# A nanobody against an anti-sigma factor antagonist

We start with a nanobody of 121 residues, seated against a largely helical face of its target, an anti-sigma factor antagonist from Pseudonocardiaceae. Every structure and binding outcome here is computed, not measured.

The target sequence: MELVITADRSDDAVIVRAKGEVDLGTVAQLTSALDAACDEASPPLAVVADLGGVTFLASSGLSALVRAHERCEDAGTPLRVIVGNRAVLRGFEVTGLDKLLDIREGE

The starting binder: QVQLVESGGGMVQPGGSLRLSCAASGFTSSYGLSSWVRRAPGKGPEWVSTILVRTGSTSYAESVEGRFTISRDNAKNTLYLQMNSLKPEDTALYYCAKRDIDDDGSTDSYWGQGTQVTVSS

Numbering is sequential along each chain, with no antibody scheme applied.

The binder's CDR1 lays Tyr31 against target Arg67, Glu70 and Arg71, and Leu33 against target Leu97. In CDR2, Leu52 touches target Glu70 and Leu100, while Arg54 and Thr55 meet the target's acidic patch of Glu70, Glu73 and Asp74. Binder Trp47, Thr50 and Ser59 hydrogen-bond to the target backbone around Thr95 and Gly96. CDR3 brings Ile101, Asp103 and Thr107 to the target helix carrying Ser63 and Arg67.

Each mutant is built on the best design so far, the parent, and compared with it. Swaps are always in the binder.

## CDR2 and the acidic patch

We put p.Arg54Met and p.Ser59Gly on the binder, and predicted binding is down against the parent. Methionine keeps the backbone hydrogen bond to target Glu70 and the packing, but has no charge for a salt bridge with target Asp74. Glycine gives up the hydrogen bond to target Gly96 and nearly all contact with target Lys99 and Leu100. Binder Trp47 and Thr50 also lose their hydrogen bonds to target Thr95. Either swap could be responsible.

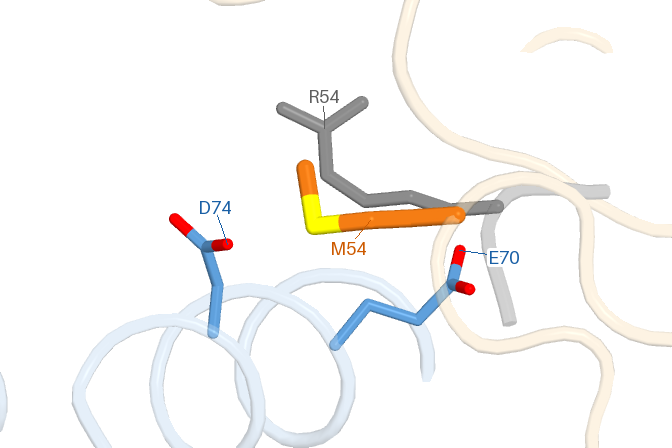
The p.Arg54Met swap beside target Glu70 and Asp74, with the old side chain in gray, the new in orange and target residues in blue. Throughout, dashed lines are the polar contacts of just the one model drawn; some don't hold up in repeat predictions, and the text doesn't count them.

Set p.Gly32Ser, p.Arg54Ser and p.Gly105Gln against the parent, and the prediction is far weaker binding. The glycines only graze the target in the parent, whereas Arg54 pairs with target Asp74. Serine cannot supply that charge, but the mutant has no reliable placement, so the cause stays open.

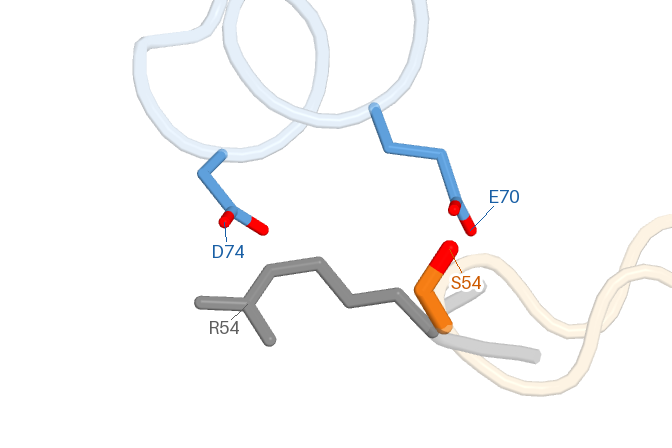
The p.Arg54Ser swap near target Glu70 and Asp74, with the mutant laid onto the parent's pose.

## CDR3 and the helical face

Now we make p.Arg99Phe, p.Gly105Tyr and p.Thr107Ala. The predicted outcome for binding is a large improvement. Where glycine only brushed target Arg67, Tyr105 lies across target Ala28, Thr31, Ser32 and Asp35, and hydrogen-bonds to that aspartate. Phe99 rests on target Ser59, which arginine hardly reached, and position 107 moves its contact from target Ser63 to Ser60. Binder Ile101 trades target Val66 for Thr31 and Ala64, and binder Leu52 picks up that valine. Reaching another helix is a plausible source of the gain, though no swap is isolated. All three go into the new parent.

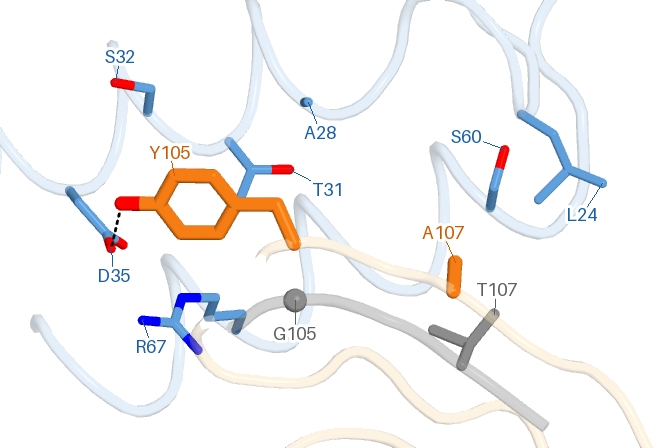
The p.Gly105Tyr and p.Thr107Ala swaps among target residues including Ala28, Thr31, Ser32, Asp35 and Ser60.

As far as binding goes, p.Leu52Gln with p.Phe99Trp is predicted to be strongly detrimental. The parent's Leu52 sits against target Val66, Glu70 and Leu100, and its Phe99 against target Ser59. An amide may suit the leucine's partly hydrophobic site poorly, or tryptophan may be too bulky, but we have no dependable mutant complex to check.

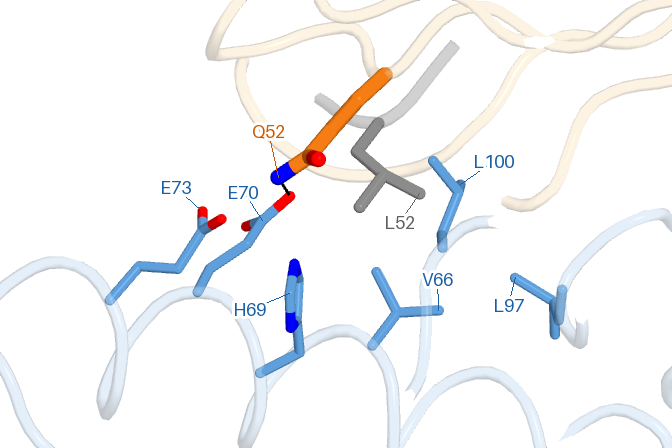
The p.Leu52Gln swap with target Val66, His69, Glu70, Glu73, Leu97 and Leu100.

With p.Thr50Leu, p.Asp102Gln and p.Ala107Tyr on the binder, computed binding is far down. Tyr107 spreads from target Ser60 to Leu24, Ser59 and Ser63, hydrogen-bonding to target Ser59, and Gln102 turns a glancing contact with target Arg67 into a backbone hydrogen bond. Leu50 touches target Leu97 but loses threonine's hydrogen bond to target Thr95. That loss, or crowding by the tyrosine, may outweigh the added contacts.

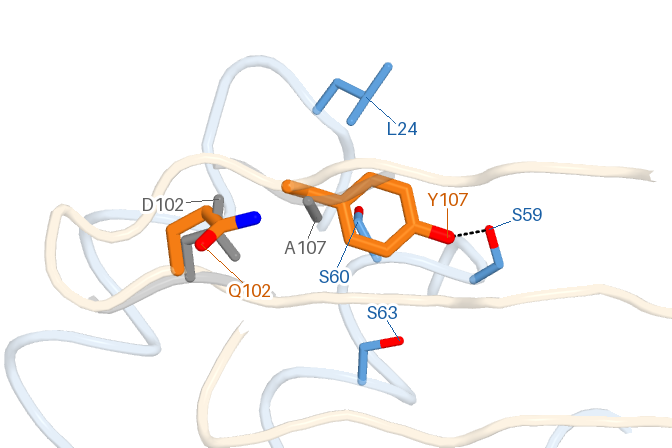
The p.Ala107Tyr and p.Asp102Gln swaps with target Leu24, Ser59, Ser60 and Ser63.

Compare p.Ser59Val, p.Asp100Tyr and p.Tyr105Asp with the parent: much weaker modelled binding. Valine still touches target Lys99 and Leu100 but has no hydroxyl for the backbone of target Gly96. Binder position 100 stays marginal. Asp105 lets go of the helix the tyrosine covered, perhaps because it is short and shares the charge of target Asp35.

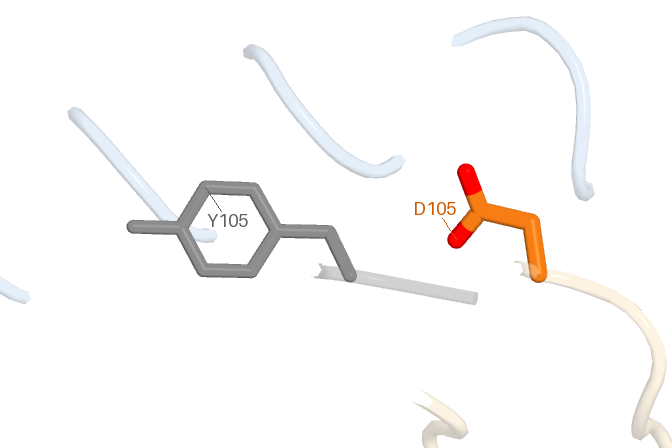
The p.Tyr105Asp swap, with the parent laid onto the mutant's pose and no target residue near enough to draw.

We change the binder by p.Ile101Gln and p.Tyr105Trp, and the predicted outcome is a steep decline. Glutamine replaces isoleucine's packing against target Thr31, Ser63, Ala64 and Arg67 with a hydrogen bond to that threonine. Tryptophan leaves the tyrosine's site for target Ser59, so an aromatic ring does not guarantee the same placement.

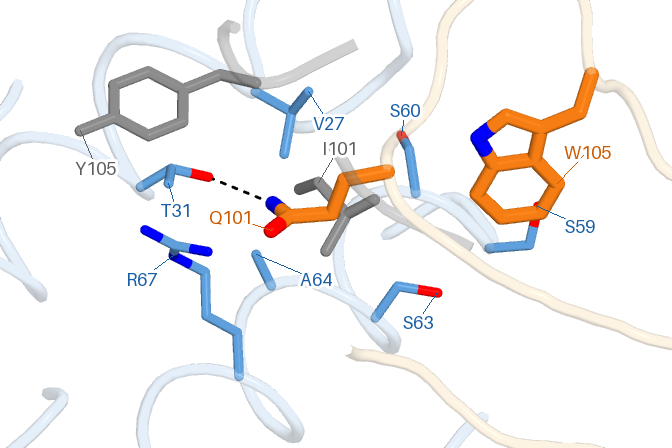
The p.Tyr105Trp and p.Ile101Gln swaps near target Thr31, Ser59, Ser63, Ala64 and Arg67, with the parent laid onto the mutant's pose.

## Around target Glu70

For binding, p.Leu52Tyr with p.Arg54Tyr is computed to be highly detrimental. No trustworthy arrangement of the complex emerges. From the parent's contacts, we can infer that a ring at 52 might crowd target Val66 and Leu100, while tyrosine at 54 lacks the charge to pair with target Asp74.

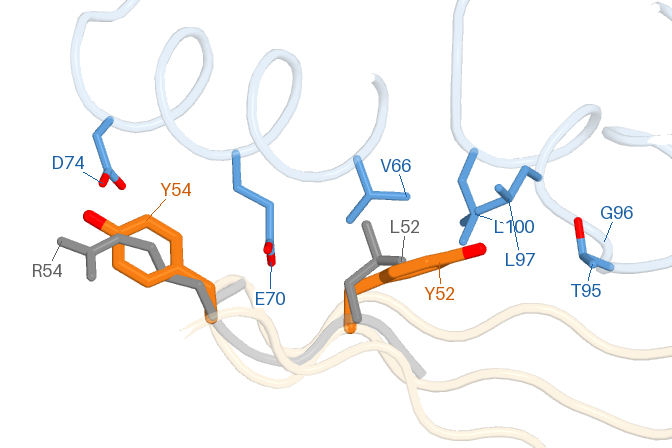
The p.Leu52Tyr and p.Arg54Tyr swaps near target Val66, Glu70, Asp74 and Leu100, with the mutant superimposed on the parent's pose.

Put p.Thr55Leu and p.Tyr105Phe on the binder, and predicted binding is sharply down. Each swap removes a hydroxyl. Leu55 keeps its packing and its backbone bond to target Glu70, but loses the side-chain hydrogen bond to it. Phe105 leaves the helix around target Asp35 and makes a backbone hydrogen bond to target Ser59. Binder Tyr31 also comes off target Glu70 and Arg71. Either hydroxyl may help hold its loop in place.

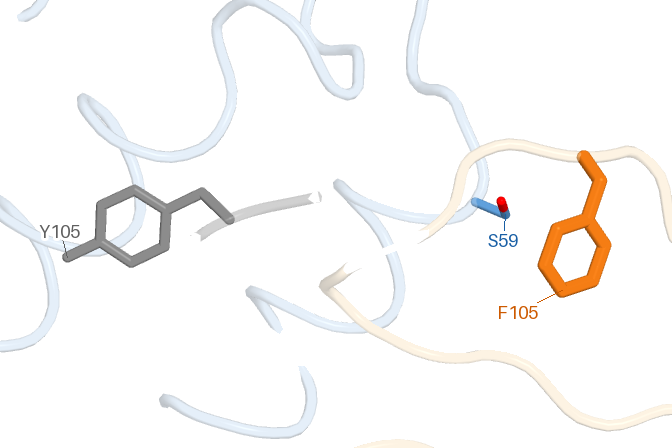
The p.Tyr105Phe swap beside target Ser59, with the parent superimposed on the mutant's pose.

## Around target Ser59 and Ser63

Next, p.Phe99Ser and p.Ile101Trp against the parent: far weaker computed binding. Serine loses the ring's contact with target Ser59. Tryptophan, despite its size, keeps only target Ser63 among isoleucine's partners, and binder Asp103 loses a salt bridge with target Arg67. A gap at one site and excess bulk at the other could both contribute.

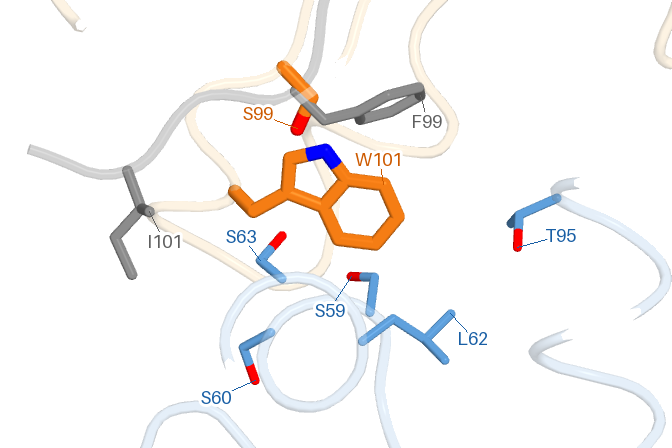
The p.Ile101Trp and p.Phe99Ser swaps near target Ser59, Ser60, Leu62, Ser63 and Thr95, with the parent laid onto the mutant's pose.

We make p.Asp100Ser and p.Ser109Asp, and the predicted outcome is an improvement. Binder position 109 had no stable contact, and now its aspartate, a good acceptor, hydrogen-bonds to target Ser59. Binder position 100 skims target Ser63 before and after, and binder Ile101 trades target Ala64 for Val27. The new bond is a reasonable explanation, although removing the charge at 100 may also help. Both swaps are carried forward.

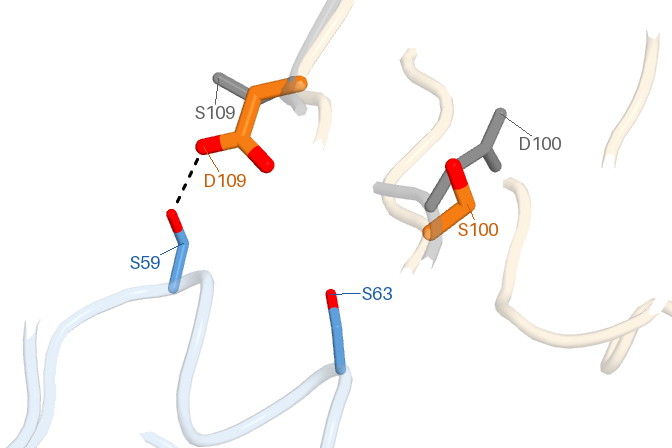
The p.Ser109Asp and p.Asp100Ser swaps with target Ser59 and Ser63.

As for binding the target, p.Tyr105Asp with p.Asp109His is predicted to be very detrimental. Aspartate again keeps none of the tyrosine's contacts, and histidine only grazes target Ser59, without the hydrogen bond. CDR3 appears to lose its hold in both places.

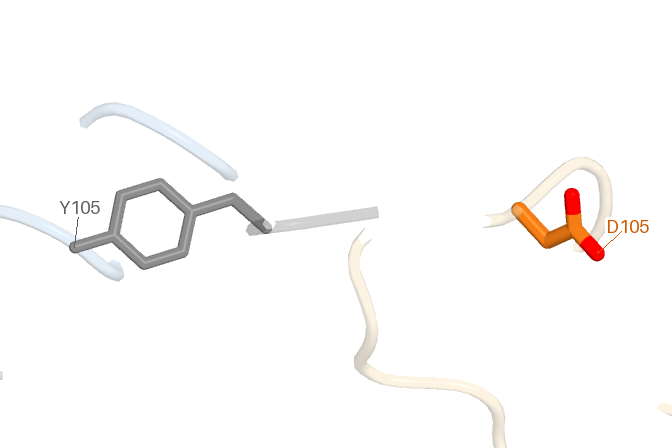
The p.Tyr105Asp swap, with the parent overlaid on the mutant's pose and no target residue within drawing range.

With p.Leu52Gln, p.Ser100Asn and p.Ile101Gln on the binder, modelled binding is far down. In the parent, Ser100 is peripheral, but Leu52 touches target Val66 and Leu100, and Ile101 touches target Val27, Thr31, Ser63 and Arg67. Burying polar amides in their place is probably costly, though this mutant cannot be positioned with confidence.

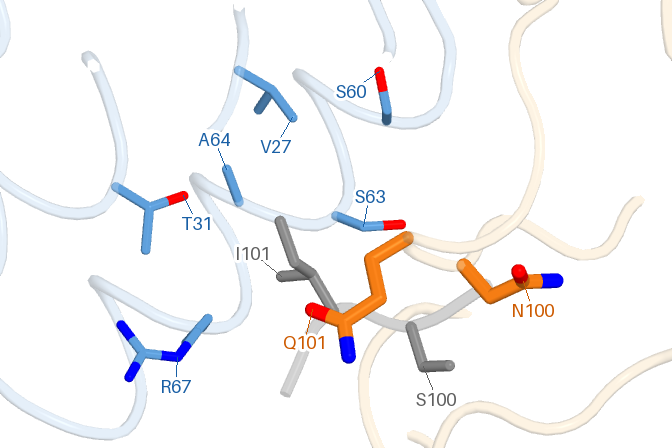
The p.Ile101Gln and p.Ser100Asn swaps with target Val27, Thr31, Ser60, Ser63, Ala64 and Arg67.

## The flanks, at target Gly96 and Asp35

Take p.Arg54Asn and p.Ser59Tyr against the parent: much weaker predicted binding. Asparagine cannot reproduce arginine's salt bridge to target Asp74, and tyrosine may be too large where serine bonds to the backbone of target Gly96. The mutant's structure is too uncertain to confirm either idea.

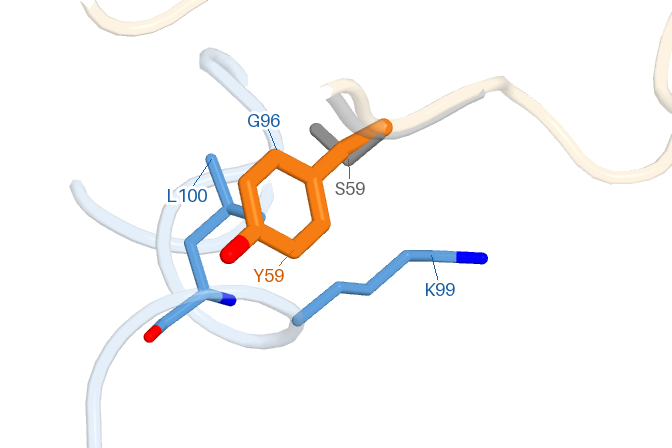
The p.Ser59Tyr swap near target Gly96, Lys99 and Leu100, with the mutant laid onto the parent's pose.

We introduce p.Ser100Gln and p.Tyr105Gln, and the computed outcome is a decline. Binder position 100 still hardly reaches target Ser63. Gln105 stays against target Ala28, Thr31 and Ser32 and hydrogen-bonds to that serine, but loses target Asp35. Glutamine seems to do part of the tyrosine's job.

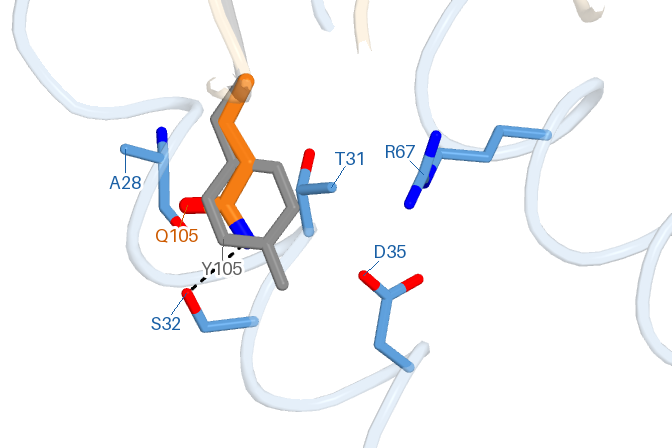
The p.Tyr105Gln swap with target Ala28, Thr31, Ser32, Asp35 and Arg67.

As far as predicted binding goes, p.Tyr105Ser with p.Asp109Met is strongly detrimental. Neither new residue holds a lasting contact, so the tyrosine's packing and the hydrogen bonds to target Asp35 and Ser59 disappear. Serine has a hydroxyl but presumably lacks the reach, and methionine is a poor hydrogen-bond partner.

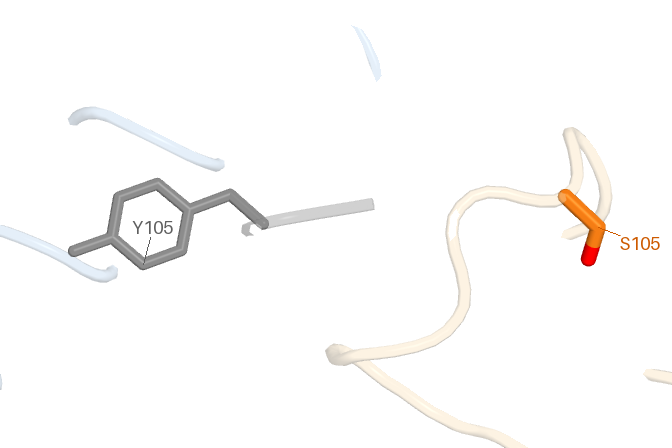
The p.Tyr105Ser swap, with the parent laid onto the mutant's pose and no target residue close enough to show.

## The hydrophobic patch around target Val66

We put p.Leu52Phe, p.Phe99His and p.Tyr105Asn on the binder, and predicted binding is a long way down. The parent's Phe99 only brushes target Ser63, while its Leu52 and Tyr105 are well engaged. Phenylalanine could crowd target Val66 and Leu100, and asparagine could fall short of target Asp35, but without a credible pose these remain guesses.

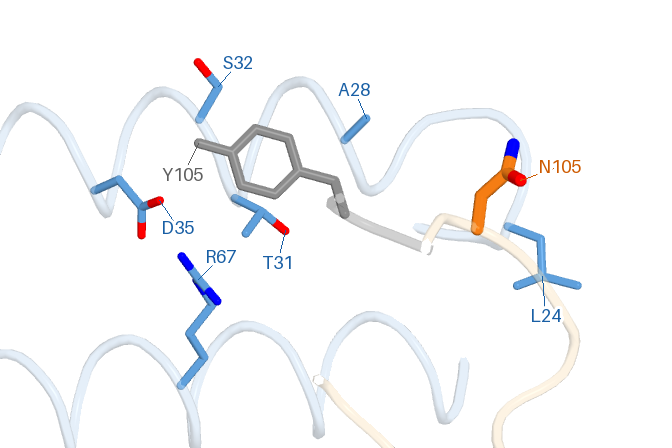
The p.Tyr105Asn swap near target Ala28, Thr31, Ser32 and Asp35, with the mutant overlaid on the parent's pose.

Set p.Leu33Phe and p.Val53Thr against the parent, and predicted binding is stronger. The parent's Leu33 rests on target Val66, and phenylalanine extends that contact to target Leu62, Thr95 and Leu97. Binder position 53 remains at the fringe of target Glu70. Binder Phe99 settles back onto target Ser59, and binder Ile101 regains target Ala64. The ring probably fills this mostly nonpolar site better, though we cannot separate the swaps. We keep both.

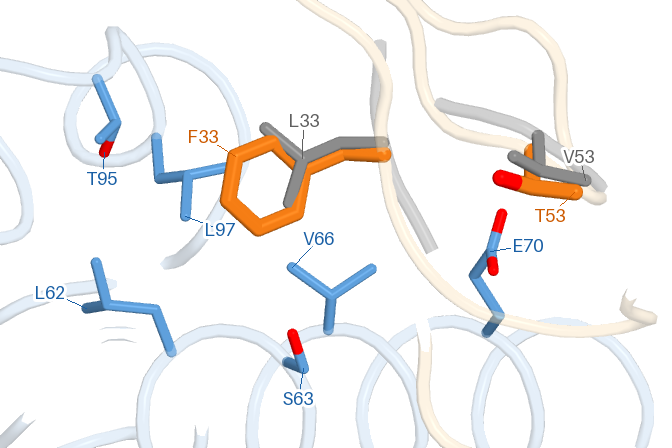
The p.Leu33Phe and p.Val53Thr swaps with target Leu62, Ser63, Val66, Glu70, Thr95 and Leu97.

## The whole interface

That mutant is the best design overall, with a confidently modelled interface and far better predicted binding than the start. It carries p.Leu33Phe, p.Val53Thr, p.Arg99Phe, p.Asp100Ser, p.Gly105Tyr, p.Thr107Ala and p.Ser109Asp.

Its sequence: QVQLVESGGGMVQPGGSLRLSCAASGFTSSYGFSSWVRRAPGKGPEWVSTILTRTGSTSYAESVEGRFTISRDNAKNTLYLQMNSLKPEDTALYYCAKFSIDDDYSADDYWGQGTQVTVSS

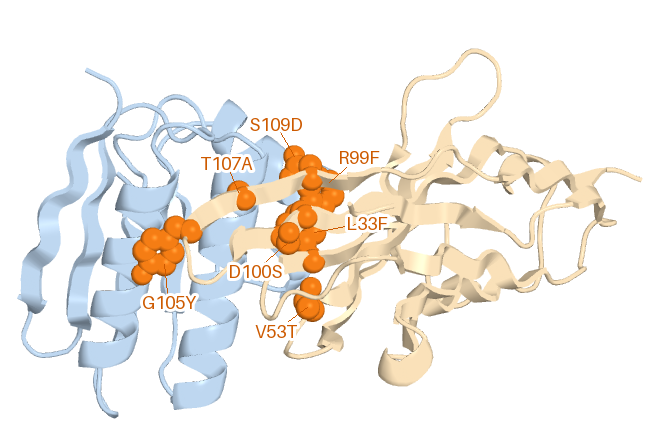
The whole final complex, with the target in pale blue, the binder in pale orange and side chains that differ from the start as orange spheres.

So what does this target want? Every mutant combines swaps, so the preferences at single positions are inferences. In CDR3, the predictions favor tyrosine at 105, with a ring to cover the target helix from Ala28 to Asp35 and a hydroxyl to bond to that aspartate. They also favor a branched hydrophobic isoleucine at 101, phenylalanine at 99, a small residue at 107, and aspartate at 109 to hydrogen-bond with target Ser59.

Over the hydrophobic patch around target Val66, they favor an aromatic ring at binder position 33 and leucine at 52. At the acidic patch, they favor the positive charge of binder Arg54 and the hydroxyl of binder Thr55, with binder Tyr31 packed alongside and binder Asp103 paired with target Arg67. Along the backbone of target Thr95 and Gly96, they favor small hydroxyl side chains at binder positions 50 and 59, beside Trp47.

What the predictions disfavor is making binder positions 52 and 101 polar or aromatic, removing the charge at 54, replacing the tyrosine at 105, and giving up a well-placed hydrogen bond for extra bulk.